Substitutions in an antibody Fv against a cellulose synthase PilZ domain

The target is the PilZ domain of putative cellulose synthase 3 from Komagataeibacter xylinus. The site centers on two strands and the turn joining them, with both acidic and basic side chains nearby.

Target sequence: QTRNAPRVSVRLPVVVTDAHGRQMEGHTHDISLGGLAVGTRLATPDMVGGEVTVRYDSARDGIHVGVPARVLDARDGTLRLRWAVRDLEDERQVVSMVFG

Starting Fv: VH: EVQLLESGGGLVQPGGSLRLSCAASGFTFSDYAMSWVRQAPGKGLEWVSSILPDGRKTYYADSVKGRFTISRDNSKNTLYLQMNSLRAEDTAVYYCARGGGPGGKGYYGFEVWGQGTTVTVSS VL: QAVLTQPASLSASPGASASLTCTLRSGINVGSYNIYWYQQKPGSPPQYLLRYWSDSDKQQGSGVPSRFSGSKDASANAGILLISGLQSEDEADYYCMIHHGNSAVFGGGTKLTVL

All structures and outcomes here come from computation, and none has been checked at the bench. Numbering runs sequentially along each chain. Binder residues carry a VH or VL label, and unlabeled residues belong to the target.

In the starting model, VH G100 and VH G101 make backbone hydrogen bonds with H20, G21 and Q23. VH K57 and VH Y59 engage E51, while the first VL loop meets D46. Each step modifies the incumbent, meaning the best design so far, and is compared with it.

Step 1 is VH D31Q, and the predicted call is that binding is flat. Both residues hydrogen-bond to Q23 through their backbone, which may be why the side chain matters little. Elsewhere, VH R56 gains a hydrogen bond to the G66 backbone and a salt bridge with D90, without evident benefit. The starting design stays.

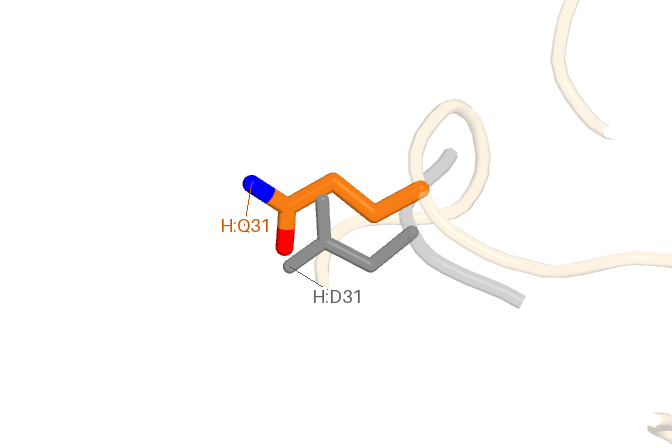
VH D31Q, with the old side chain gray and the new one orange; target residues, blue in these close-ups, are too distant to appear here. In every panel, a dashed line is a polar contact in that particular model; the discussion ignores those that don't recur across predictions.

Once VH L52N and VH Y107W are introduced in step 2, the Fv is predicted to become a far weaker binder. VH L52 originally rests against T17 and A19, and VH Y107 against R22. The variant cannot be placed reliably on the target, so contacts cannot tell us whether the more polar asparagine or the bulkier tryptophan is responsible. Both are dropped.

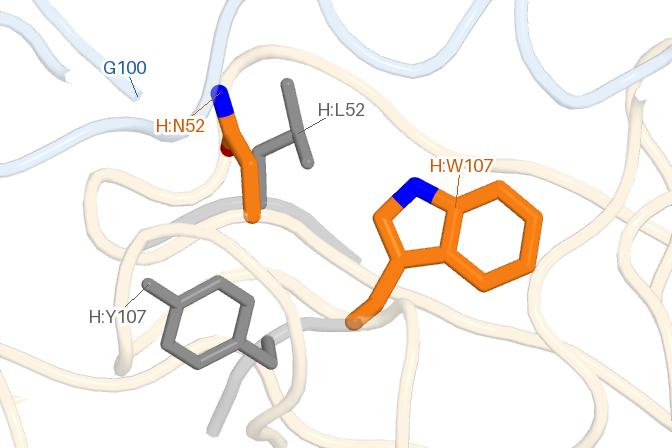
VH L52N and VH Y107W with target G100, the old binder overlaid on the new pose.

Step 3 pairs VH Y108N with VL H99F, and of the incumbent and this variant, the better predicted binder is the incumbent by far. Beforehand, VH Y108 has no consistent target contact and VL H99 lies against H20. Afterward there is no trustworthy pose to explain the loss, and the pair is discarded.

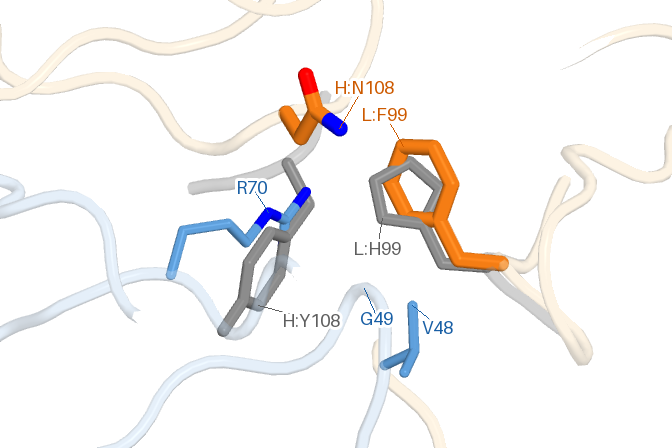
VH Y108N and VL H99F with target V48, G49 and R70, the old binder overlaid on the new pose.

In step 4, the computed outcome of VH Y59Q with VH G101Y is a large loss of binding. In the incumbent, VH Y59 contacts A19 and hydrogen-bonds to E51, while VH G101 pairs with the backbone of G21 and Q23. Losing the ring or crowding that close backbone approach could each hurt, but the variant's placement is too uncertain to say. Neither is kept.

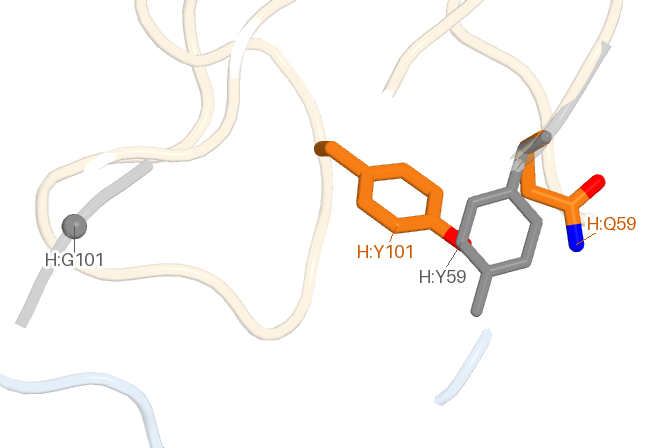
VH Y59Q and VH G101Y, the old binder overlaid on the new pose, with no target residue near enough to draw.

Here is the prediction for step 5, VH P53T with VH R56V: binding is about level. Threonine only grazes Q23, as proline does, and valine gives up the arginine's contact with V65. VH Y107 gains a hydrogen bond to the L42 backbone, while packing is lost between VH L52 and T17 and between VH Y59 and E51. These changes may offset one another, and the incumbent stands.

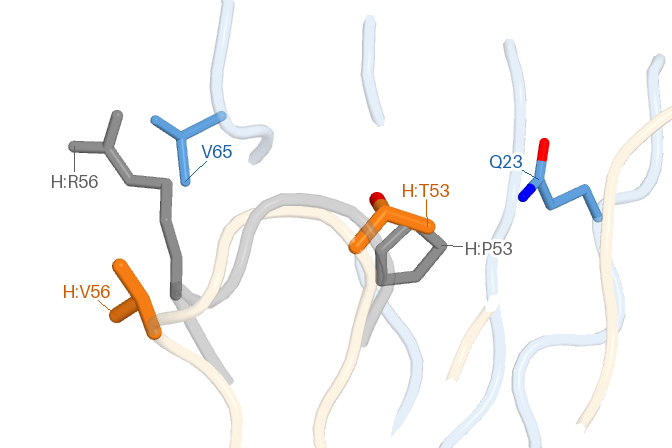
VH P53T and VH R56V with target Q23 and V65.

Once VH K57G goes in at step 6, the Fv becomes a tighter binder in the model. The lysine forms a salt bridge with E51 but also sits near the positive R86. Glycine makes no steady contact, and neighboring VH R56 gains a backbone hydrogen bond to R86 and a salt bridge with D90. Relief of repulsion, or extra backbone freedom, plausibly outweighs the lost ion pair. This variant becomes the incumbent.

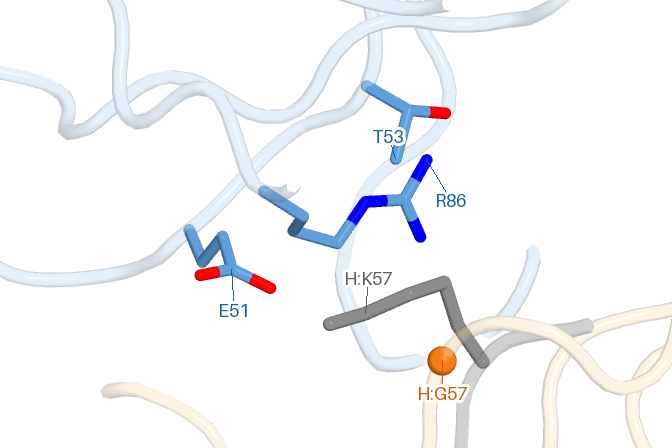
VH K57G with target E51, T53 and R86.

Step 7 combines VL N34E and VL H99F, and the incumbent is expected to be the better binder of the two designs. Glutamate replaces glancing contacts at R22 and D46 with salt bridges to R22 and R41, and phenylalanine keeps H20 while adding R22. However, the pose shifts: VH R56 loses its new bonds to R86 and D90, and VH L52 leaves A19. Those losses may outweigh the local gains. The pair is not adopted.

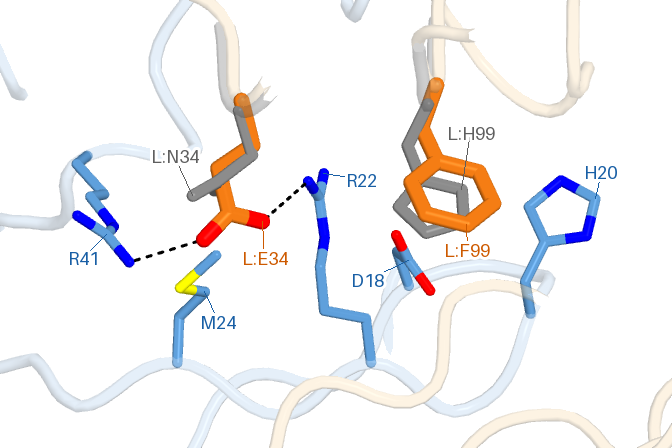
VL N34E and VL H99F with target D18, H20, R22, M24 and R41, the old binder overlaid on the new pose.

The modelled outcome of step 8, VH P102T with VH G106Y, is a loss of binding. Threonine sits more fully against Q23 than proline does, while tyrosine loses the glycine's faint contact with R22. The contacts hardly explain the result, though replacing a proline and a glycine could disturb the loop's shape. Both are rejected.

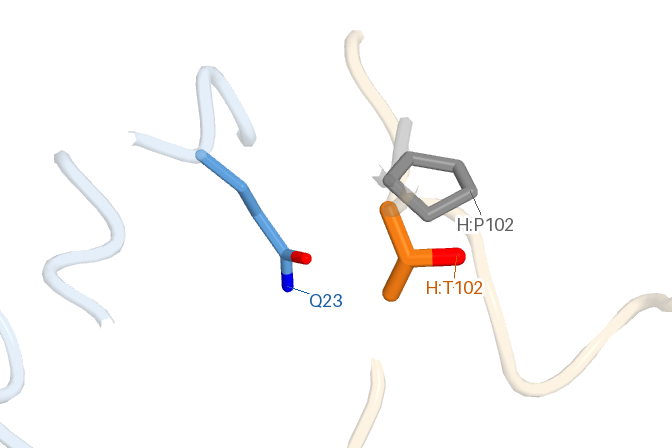
VH P102T with target Q23.

For step 9, VH G103I, VH Y108S and VL H99F, the predicted call is that binding is up. Where glycine only brushes Q23, VH I103 lies across V15, Q23, M24 and E25. A branched hydrophobic residue suits this strand surface, since even polar side chains offer carbon stems to pack against. VH S108 reaches R22, which the tyrosine does not steadily contact, and VL F99 stays against H20. Backbone hydrogen bonds from VH G101 to G21 and VL G101 to H20 are lost. All three substitutions carry forward, and their contributions cannot be separated.

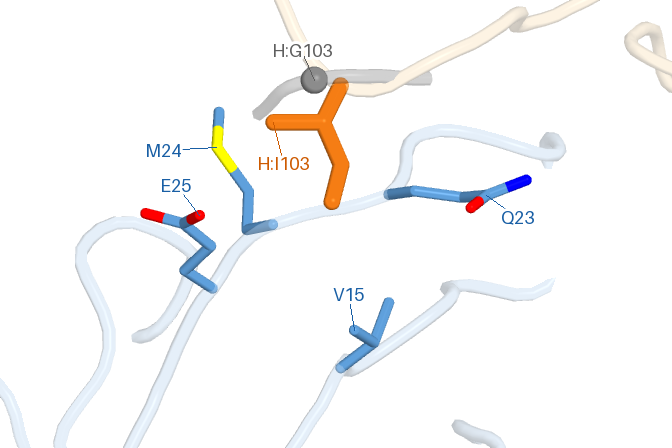
VH G103I with target V15, Q23, M24 and E25.

Once step 10 adds VL S32R and VL N34E, the Fv is predicted to bind more tightly. The serine only skims P45 and D46, and the asparagine R22 and D46. Now VL R32 hydrogen-bonds to the A43 backbone and VL E34 forms salt bridges with R22 and R41. The pose shifts, bringing VH S50 against H20 and VH Y107 against M24. Both substitutions are kept. The same glutamate bridges appear in the losing step 7 variant, so their value seems to depend on the surrounding sequence.

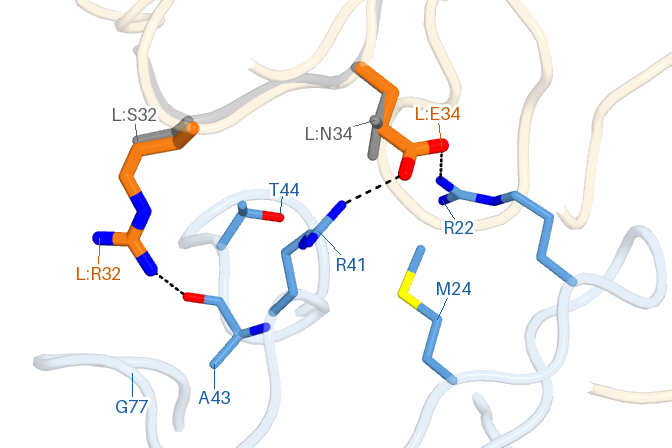
VL S32R and VL N34E with target R22, M24, R41, A43, T44 and G77, the old binder overlaid on the new pose.

Step 11 brings VL W53Q, VL H100Y and VL N102Y, and between variant and incumbent the prediction favors the incumbent. Glutamine loses the tryptophan's packing against R41, while VL Y100 contacts D46 much as histidine does. VL Y102 retains H20 and G50 but lacks the asparagine's contact with A19 and hydrogen bond to the E51 backbone. Any of these losses could matter, and the set is dropped.

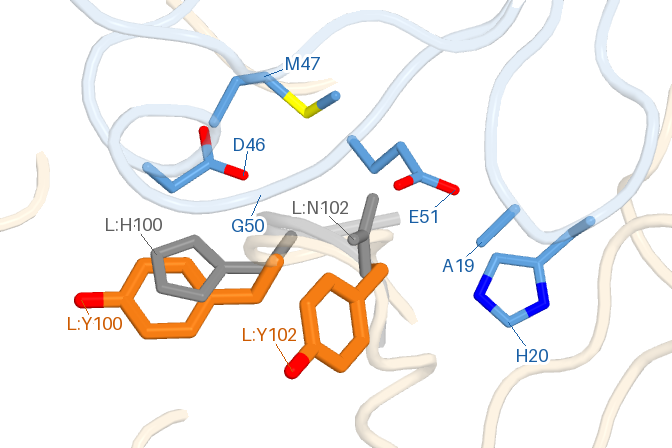
VL H100Y and VL N102Y with target A19, H20, D46, M47, G50 and E51.

In step 12, the expected outcome of VH I103W is no real change in binding. Tryptophan leaves the isoleucine's patch of V15, Q23 and E25 for R55 and G62. VH P102 gains backbone hydrogen bonds, while VH S50 loses packing with H20 and VH Y59 with E51. It looks like an even trade, and isoleucine stays.

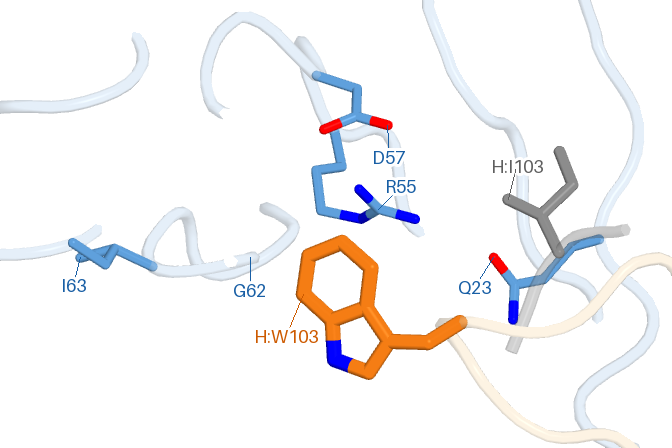
VH I103W with target Q23, R55, D57, G62 and I63, the old binder overlaid on the new pose.

Here is the computed call for step 13, VH A33S, VH R56Q and VH I103N: binding is sharply down. Serine turns a light touch into a hydrogen bond to the H20 backbone. Glutamine hydrogen-bonds to R86 but forfeits the salt bridges VH R56 now makes with D87 and E89, and asparagine reduces the isoleucine's packing to a trace at Q23. VH Y59 also lets go of E51, and VH G100 loses its bond to H20. The new hydrogen bonds apparently cannot cover these costs, so nothing carries forward.

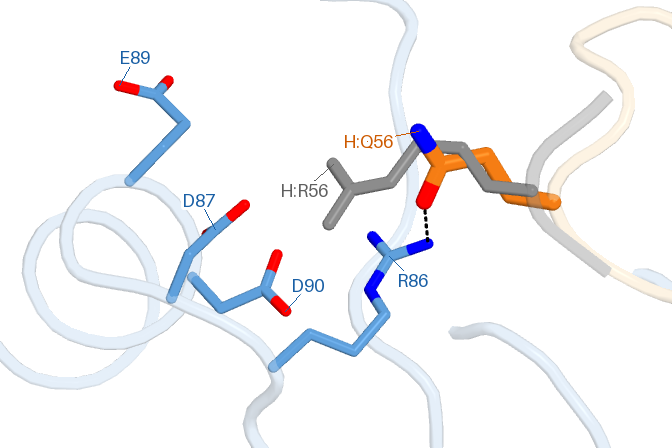
VH R56Q with target R86, D87, E89 and D90.

Once VH Y107S and VL N102D are made in step 14, the modelled Fv becomes a much weaker binder. Serine loses the tyrosine's contact with M24. Aspartate preserves the asparagine's hydrogen bonds and adds a salt bridge with R70, but packing disappears between VH S50 and H20, VH R56 and R86, and VL Y33 and T44. An added ion pair seems poor compensation for that much surface contact. The incumbent holds.

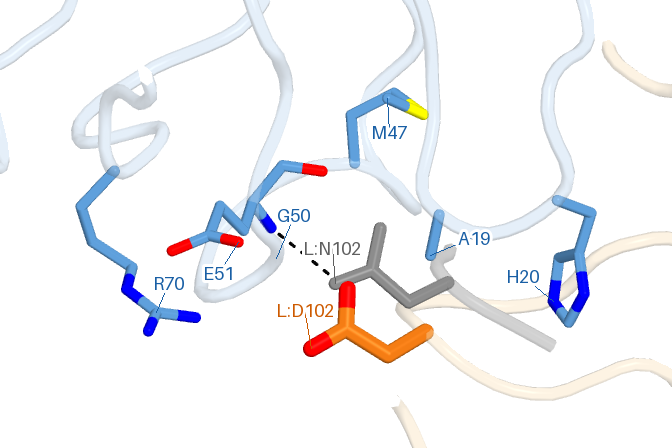
VL N102D with target A19, H20, M47, G50, E51 and R70.

Step 15 tries VH R56N with VH G57D, and of the two designs the incumbent is predicted to bind far better. VH R56 bridges to D87 and E89, with VH G57 just reaching R86. The variant has no dependable pose, but removing a positive charge and adding a negative one near this acidic patch is a plausible cause. Both are discarded.

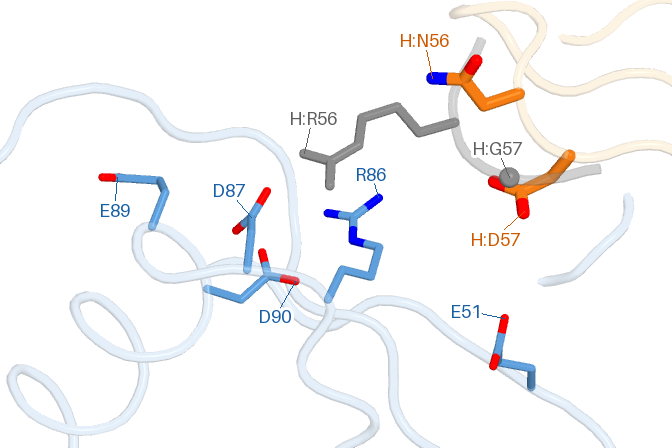
VH R56N and VH G57D with target E51, R86, D87, E89 and D90.

The predicted outcome of step 16, VH G57L, VL D57W and VL F99Y, is a large loss of binding. Leucine settles against T53 and R86, where glycine makes little contact. Tryptophan trades the aspartate's salt bridge with R41 for packing against L42, and tyrosine keeps the phenylalanine's contacts with H20 and R22. The pose moves, and VH S50 loses its hold on H20. The lost charge or added bulk may be responsible, and none of the three is kept.

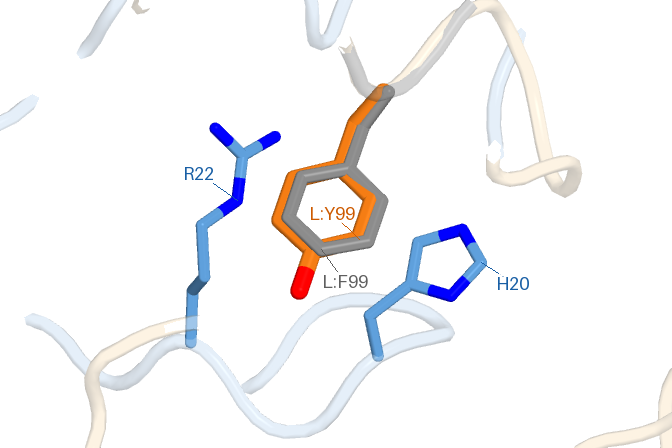
VL F99Y with target H20 and R22, the old binder overlaid on the new pose.

The best design overall is therefore the one from step 10, carrying VH K57G, VH G103I, VH Y108S, VL S32R, VL N34E and VL H99F. It is predicted to bind far better than the start, with a confidently modelled interface.

Final Fv: VH: EVQLLESGGGLVQPGGSLRLSCAASGFTFSDYAMSWVRQAPGKGLEWVSSILPDGRGTYYADSVKGRFTISRDNSKNTLYLQMNSLRAEDTAVYYCARGGGPIGKGYSGFEVWGQGTTVTVSS VL: QAVLTQPASLSASPGASASLTCTLRSGINVGRYEIYWYQQKPGSPPQYLLRYWSDSDKQQGSGVPSRFSGSKDASANAGILLISGLQSEDEADYYCMIFHGNSAVFGGGTKLTVL

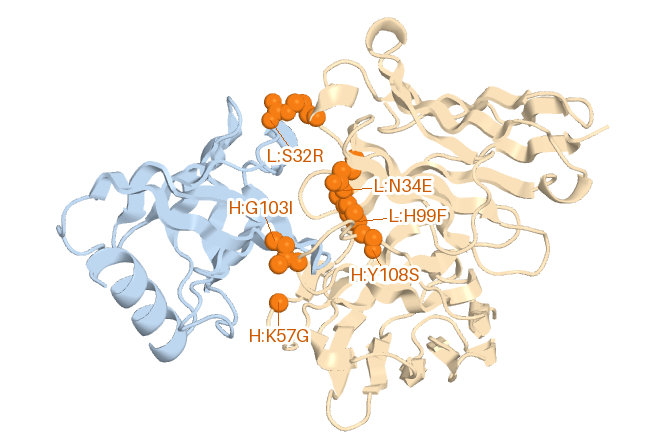
The whole final complex, with the target pale blue, the binder pale orange and side chains that differ from the start as orange spheres.

For this target, the predictions favor enclosing H20 with VH W47, VH S50 and VL F99, while VH G100 and VH G101 supply backbone hydrogen bonds. They favor a sizable hydrophobic residue at VH 103, where isoleucine and tryptophan do about equally well. The preferred design also keeps aromatic rings at VH 59, VH 107 and VL 53, against A19, M24 and R41 respectively, and a small polar residue at VL 102 for the E51 backbone.

The favored charges follow the local surface: acids at VL 34 and VL 57 facing the R22 and R41 patch, arginine at VL 32 for the A43 backbone, and arginine at VH 56 facing D87 and E89, with glycine beside it at VH 57. The predictions argue against lysine at VH 57 near R86, against replacing packed hydrophobic residues with smaller polar ones, and against gaining a salt bridge at the expense of contacts elsewhere. Most of these preferences come from grouped substitutions, and VH K57G is the only predicted gain isolated on its own.